The starting design was a 63-residue helical minibinder directed at a RES domain-containing protein from the Bacteroidota/Chlorobiota group.

Target sequence: MKRARRNTGASLVFGLLIERMTVYRLTKAAYADTAFRGSRGRGRWHEQGIPMVYAADQPATALLETLVHTGRADLVATDYVLFRIKLDEDAHVLTVPDESLPSNWQAWPWPASTQQIGTFWHEQHRSVALSVPSAVVPMQRNMLLNIQHPQFTALTIDGPTPSPVDTRLATDSPSL

Starting binder: MSEDEELEELLKEYRKLGNPKYEKRMKKGLEKAKKSEEARETLKALLKVFLKWAAEEEEEKKQ

Modelled complex:
């Protein structure tokens, strides 16, 4: 039985380091059918009108991103689903490096600086994916996906998978 | 009196690339940068990221 690839940080392809990665998108179950259409609104990394899809490098980061936006009560009261998006070695990924971050990148309201970086990247179809830091968990990364990039339809998207949220996230005194 | 030296260096490096595809966005950014510090800082951030991506694309062509 042949597996196409090892899932470590190093590939078996003759001295060429090839990374395969999975990123995660958490969305309300009611919106599962539209999870990859991109929003018409604005976000931290895009101006209004740019159809951007946000994913996270970790399921926990995706949950924390959702918690910040919806609040604890709504999070535990709503059904969520998780998508796994696989980026193989052929998927082009660019990165906004930490040293290139504008000083106001974490600001709220979302600053023009990060919005223009993501919009510029998206409009020019520079890659199917852009790795950016998470403003919620700065030691982790989010992944922006350009649904209008030619490689988008070649990505493997698994799900939706039910992703229940532990109700203790809504309590003021967790019982651990 | 003080010009933004970092912006001038970034623009100098950008111009070496000769990338007409981005001239319209850069022209708009330069006009806004004359009017506000926030727009100037935004343009610098955009140029830093663009130059990084352009350098990575050049290195990939050599491989």
């Amino acid at each position: 039985m042949k597996r196409a690839r090892r899932n470590t940080g190093a590939s078996l392809v003759f001295g060429l380091l090839i990374e395969r990665m999975t990123v995660y998108r958490l969305t309300k179950a009611a919106y599962a059918d539209t999870a990859f259409r991109g929003s018409r609104g604005r976000g931290r990394w895009h101006e209004q009108g740019i159809p951007m899809v946000y994913a996270a490098d970790q399921p926990a980061t995706a949950l924390l991103e959702t918690l910040v936006h919806t609040g604890r009560a709504d999070l535990v009261a709503t059904d969520y689903v998780l998508f796994r998006i696989k980026l193989d070695e052929d998927a082009h990924v660019l990165t906004v490096p930490d040293e290139s971050l504008p000083s106001n990148w974490q600001a709220w309201p979302w600053p023009a600086s990060t919005q223009q970086i993501g919009t510029f990247w998206h409009e020019q179809h520079r890659s199917v994916a852009l790795s950016v830091p998470s403003a919620v968990v700065p030691m982790q990364r989010n992944m922006l996906l350009n649904i209008q990039h030619p490689q988008f339809t070649a990505l493997t998207i698994d799900g939706p998978t039910p992703s229940p949220v532990d109700t203790r996230l809504a309590t003021d005194s967790p019982s651990l | 009196m003080s010009e933004d030296e970092e912006l001038e260096e970034l623009l100098k490096e950008y111009r070496k690339l000769g990338n007409p595809k981005y001239e319209k966005r850069m022209k708009k950014g330069l006009e806004k940068a004359k009017k506000s510090e926030e727009a100037r800082e935004t343009l610098k951030a955009l140029l830093k990221v663009f130059l990084k991506w352009a350098a990575e694309e050049e290195e990939e062509k050599k491989q």

All structures and outcomes described here were predicted by computer, and none has been tested in the laboratory.

The binder's third helix lay across the target. Its Leu46, Val49 and Phe50 covered Ile117 and Phe120 on a target helix. Binder Trp53 nestled among Leu94, Phe120, Trp121, Arg126 and Leu130 and hydrogen-bonded to the backbone of Thr95, while binder Glu57 formed a salt bridge with Arg126. From the binder's second helix, Tyr22 and Arg25 also reached Phe120, and Arg25 paired with target Glu123. Mutations below always refer to the binder.

The first variant, L46V with E60K, ranked about level with the starting design. The shorter valine kept target Phe120 but lost Ile117, and position 60 only grazed target His92 with either charge. The starting design remained the running best.

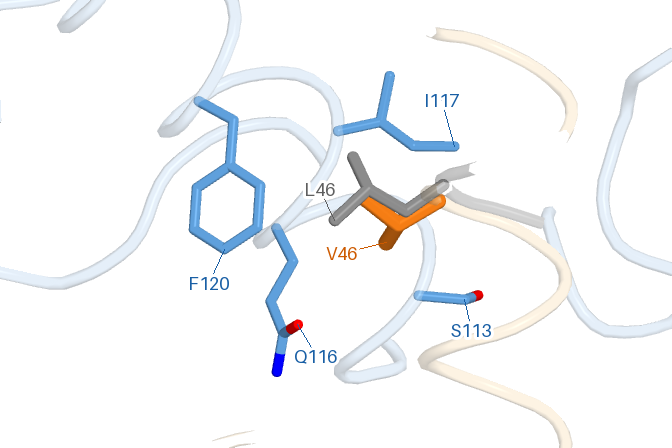
L46V near target Ile117 and Phe120, with the old side chain gray, the new one orange and target residues blue. Throughout, dashed lines are the polar contacts of just the one model drawn; the discussion ignores those that don't recur across predictions.

Y22I with F50D also left the ranking essentially unchanged and was not kept. Ile22 preserved the tyrosine's contacts with target Phe120 and Gln124. Asp50 stayed against Phe120, adding a hydrogen bond to Gln124 and a salt bridge with Arg126, which may have offset the loss of an aromatic ring.

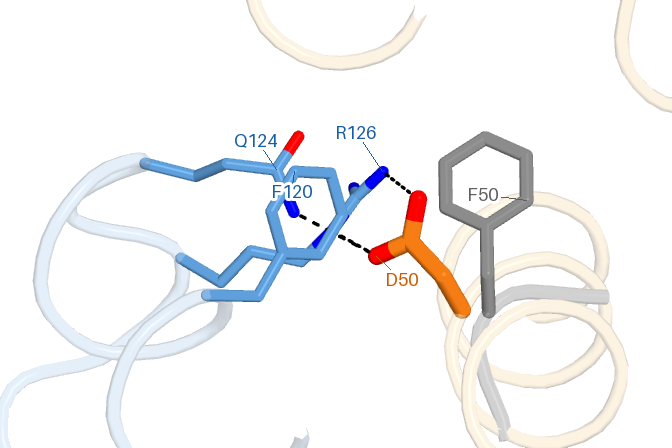
F50D with target Phe120, Gln124 and Arg126.

K52H and E60L together ranked better, and the variant became the running best. His52 rested on target Pro97 as the lysine had, and Leu60 made no lasting contact. The clearest gain lay between them: binder Glu56 now touched Leu94 and hydrogen-bonded to both the backbone and side chain of Thr95. The mutations may have helped the helix settle against this target strand, though their contributions cannot be separated.

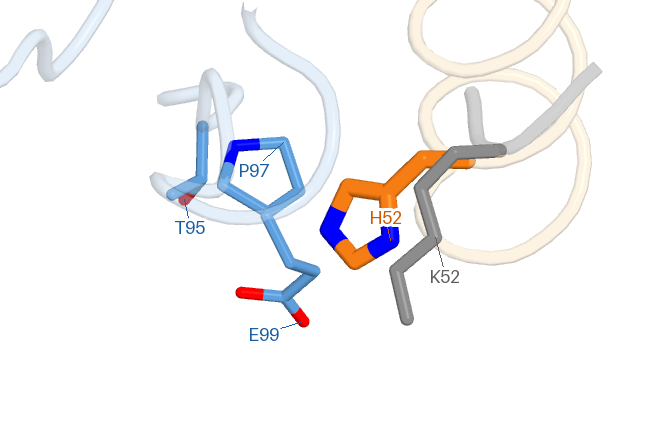
K52H with target Thr95, Pro97 and Glu99.

With T42I, L46F, E56T and Q63H, predicted binding was weaker than for the running best. Thr56 reached target Phe14 and Leu94 but lost the hydrogen bonds to Thr95, plausibly because it was too short. Phe46 exchanged Gln116 for Phe120, Ile42 still met Ser113, and the terminal His63 scarcely met the target.

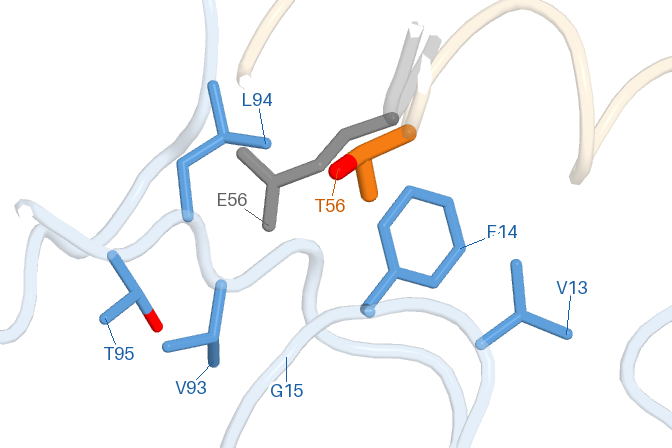
E56T with target Phe14, Leu94 and Thr95.

The pairing of K21E and L46R was predicted to destabilize the complex. Arg46 hydrogen-bonded to target Gln116 but no longer covered Ile117, a poor trade if that surface needs a nonpolar partner. Glu21 lost the lysine's contact with Gln124, and binder Tyr22 slipped off Phe120.

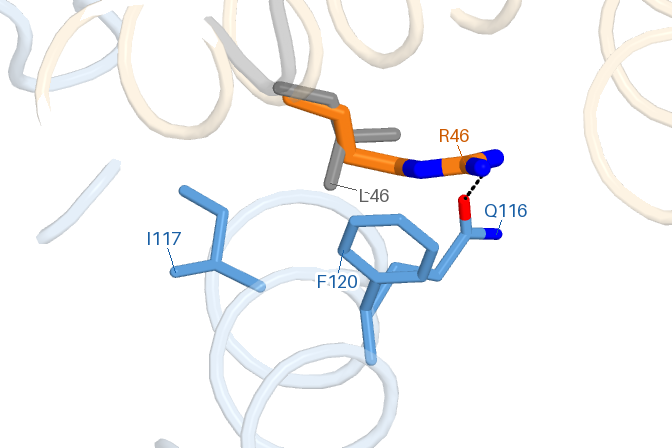
L46R with target Gln116, Ile117 and Phe120.

L46Y with K62F ranked worse. Position 62 stayed clear of the target. Tyr46 lay against Ile117 and Phe120 and hydrogen-bonded to Gln124, but binder Phe50 lost its hold on Phe120, suggesting that the larger ring crowded its neighbor.

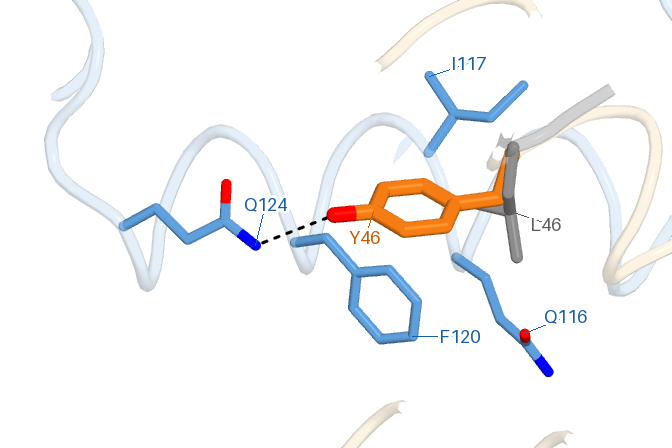
L46Y with target Ile117, Phe120 and Gln124.

When V49I was combined with E57N, predicted binding was much weaker. Ile49 retained target Val96 and Ile117 and added Ser100, whereas the short, neutral Asn57 lost the salt bridge with Arg126. Binder Glu56 also lost its bond to the Thr95 backbone. The missing charge is a likely cause, although the bulkier isoleucine could have nudged the helix.

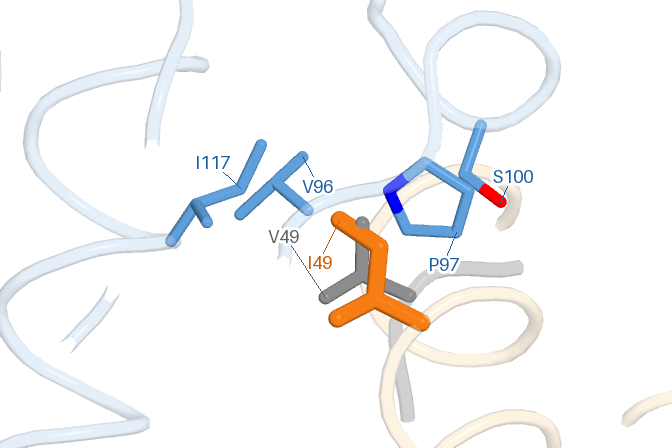
V49I with target Val96, Ser100 and Ile117.

A variant carrying L46D, F50L, W53Q and E57Q ranked far worse. It could not be placed reliably on the target, so its contacts are unknown. Chemically, it put a charge where leucine had covered target Ile117, removed two aromatic rings and neutralized the partner of Arg126.

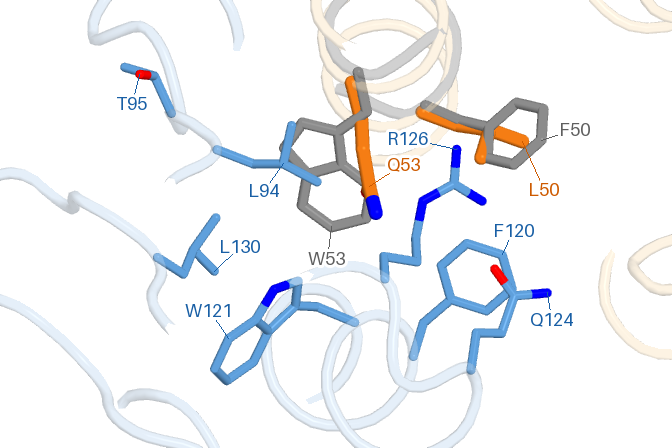
W53Q and F50L laid onto the earlier design's pose, with target Leu94, Phe120, Trp121 and Arg126.

E41Q, E56R, E57F and E59D were together predicted to destabilize the complex greatly. Arg56 kept target Leu94 but lost the bonds to Thr95, and Phe57 leaned on Arg126 without being able to balance its charge. Gln41 and Asp59 had no regular partners, so the losses at 56 and 57 probably mattered most.

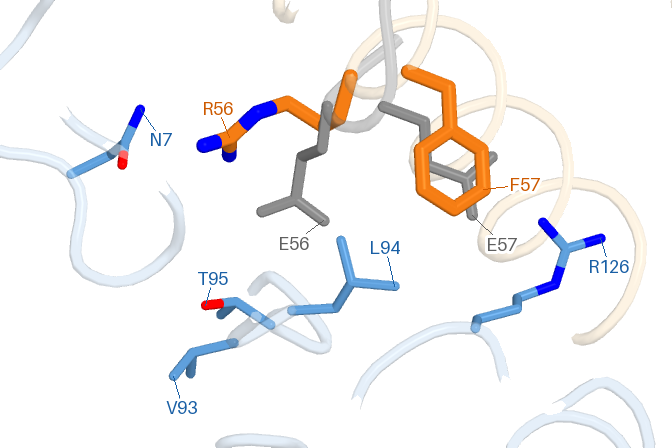
E56R and E57F with target Leu94, Thr95 and Arg126.

For R25F, G29Q, A39G and E41Q, predicted binding was stronger, and all four were carried into a new running best. Phe25 gave up the salt bridge with target Glu123 but offered Phe120 an aromatic partner. Gln29 hydrogen-bonded to Gln116, where glycine had no side chain to offer. Gly39 and Gln41 made little or no contact. Elsewhere, binder Tyr22 gained a hydrogen bond to Arg126, and binder Glu38 gained one to the backbone of Ala112. The gain belongs to the set as a whole.

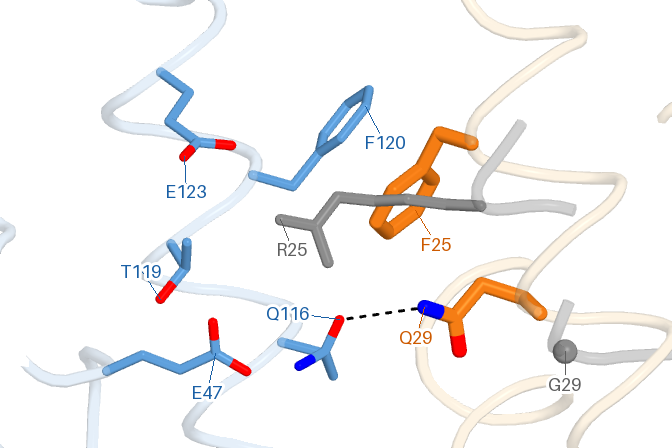
R25F and G29Q with target Gln116, Phe120 and Glu123.

The reversions F25R, Q29G, Q41E and H52K ranked far worse than this running best. Arg25 formed salt bridges with target Glu47 and Glu123, but Gly29 lost Gln116 and Lys52 lost the histidine's contact with Thr95. Binder Glu38 and Thr42 also lost their bonds to the backbone of Ala112 and Ser113. Extra salt bridges evidently did not make up for these losses.

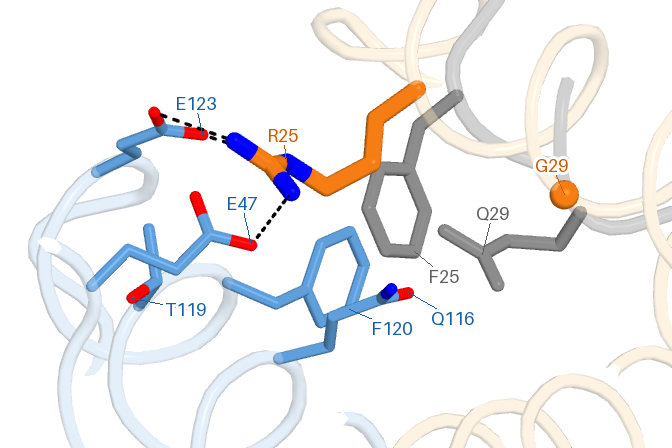
F25R and Q29G with target Glu47, Gln116, Phe120 and Glu123.

Y22W, F50L, W53Q and E56Q left predicted binding about the same, so the running best stood. Gln53 lost target Trp121 and Leu130 but kept the bond to the Thr95 backbone and added one to Arg126. Gln56 reproduced the glutamate's bonds, suggesting that reach and hydrogen bonding mattered more there than charge. Leu50 still touched Phe120, and Trp22 spread over Phe120, Gln124 and Arg126, perhaps compensating for the lost rings. F50L and W53Q could thus be tolerated, shifting suspicion for their earlier poor showing toward L46D and E57Q.

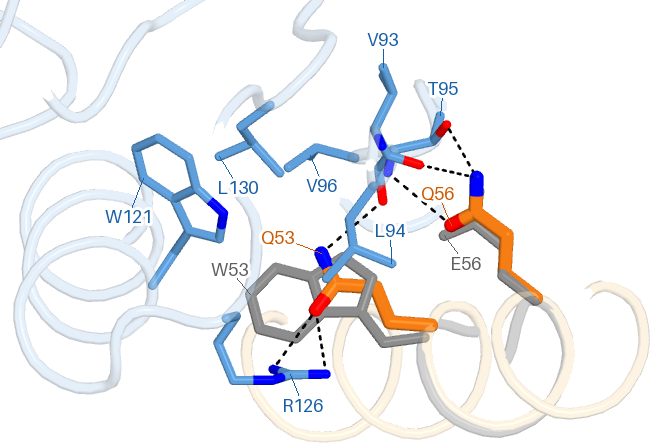
W53Q and E56Q with target Leu94, Thr95, Trp121 and Arg126.

K48T with E59H ranked worse. Thr48 still touched target Ser100, and His59 merely brushed Phe14 and Gly15. The contacts do not explain the decline.

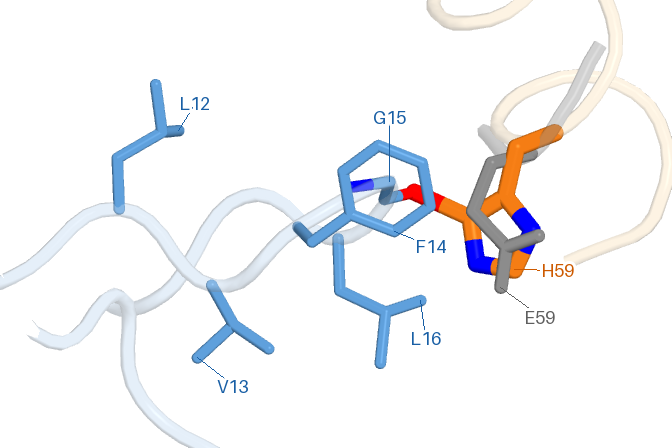
E59H with target Phe14 and Gly15.

Predicted binding was much weaker with Y22F, H52F, W53F and A55K. Phe53 occupied the tryptophan's site but, lacking a ring NH, could not bond to the backbone of target Thr95. Phe22 lacked the hydroxyl that had bonded to Arg126, Phe52 lost Thr95, and Lys55 found no partner. The backbone bonds to target Ala112 and Ser113 vanished too. Set beside the glutamine variant, this suggests that hydrogen bonding at 53 may count for more than an aromatic ring.

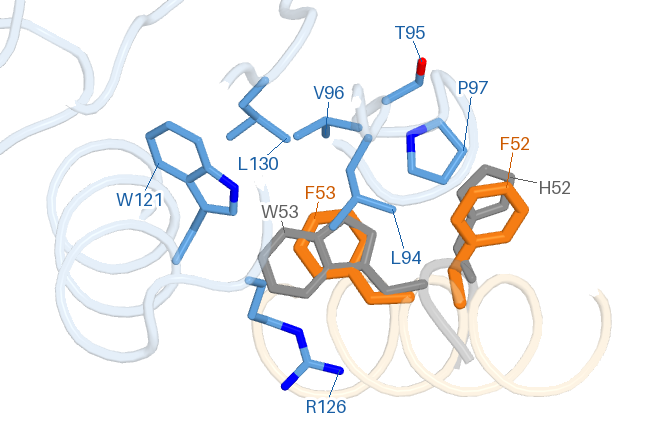
W53F and H52F with target Leu94, Thr95, Pro97 and Trp121.

The combination of A45W, L46A, E56Q and L60F was predicted to destabilize the complex. The new tryptophan reached a broad patch including target Val96, Pro102 and Ile117, Phe60 met His92 through Leu94, and Gln56 kept its bonds. However, Ala46 hardly reached Ile117, and the binder shifted, losing its backbone bonds to Ala112 and Ser113. The added bulk may have levered the helix out of place.

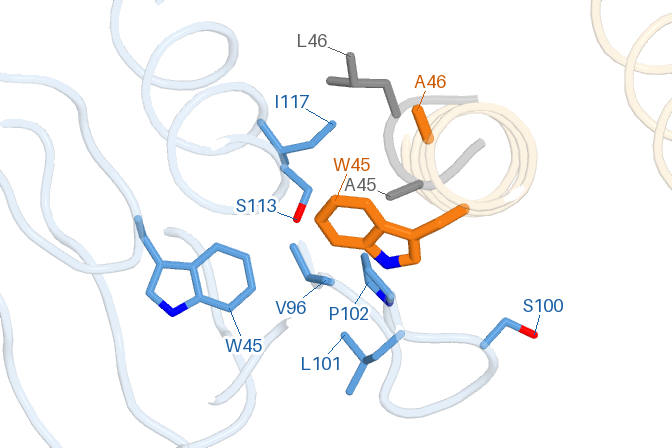
A45W and L46A with target Val96, Pro102, Ser113 and Ile117.

E38D with E57Q ranked far worse. The shorter Asp38 no longer reached target Ala112, and Gln57 made only a hydrogen bond to Arg126 in place of the salt bridge. Two conservative mutations had thus altered anchors at opposite ends of the helix, and either could have been costly.

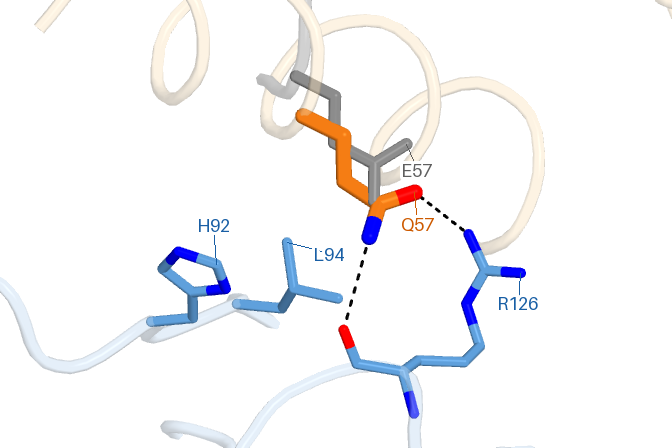
E57Q with target His92, Leu94 and Arg126.

The best design overall carried R25F, G29Q, A39G, E41Q, K52H and E60L. It ranked far better than the starting design, and its interface was predicted with confidence.

Final binder: MSEDEELEELLKEYRKLGNPKYEKFMKKQLEKAKKSEEGRQTLKALLKVFLHWAAEEEELKKQ

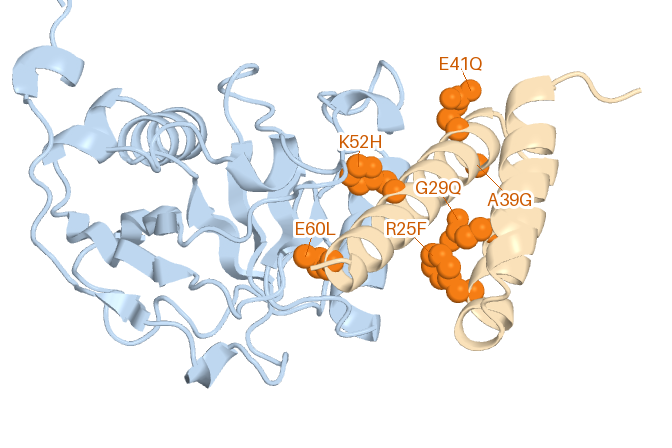
The final complex, with the target pale blue, the binder pale orange and side chains that differ from the start shown as orange spheres.

The predictions favor a helix with a nonpolar middle and polar anchors at both ends. At one end, binder Glu57 pairs with target Arg126, and every variant that replaced it ranked far worse, although it was never mutated alone. Nearby, positions 53 and 56 suit side chains that hydrogen-bond to target Thr95, such as tryptophan and glutamate or, in one combination, glutamine at both. His52 sits alongside on Pro97. At the other end, binder Glu38 and Thr42 hold the backbone of Ala112 and Ser113.

In the middle, the predictions favor modest aliphatic side chains, binder Leu46 and Val49, over target Ile117, while position 50 appears more permissive. From the second helix, Tyr22 and Phe25 cover target Phe120 and Gln29 reaches Gln116. The predictions argue against charged or aromatic residues at 46, loss of the acid at 57, loss of the bonds to Thr95, and added bulk that gains surface while displacing the anchors.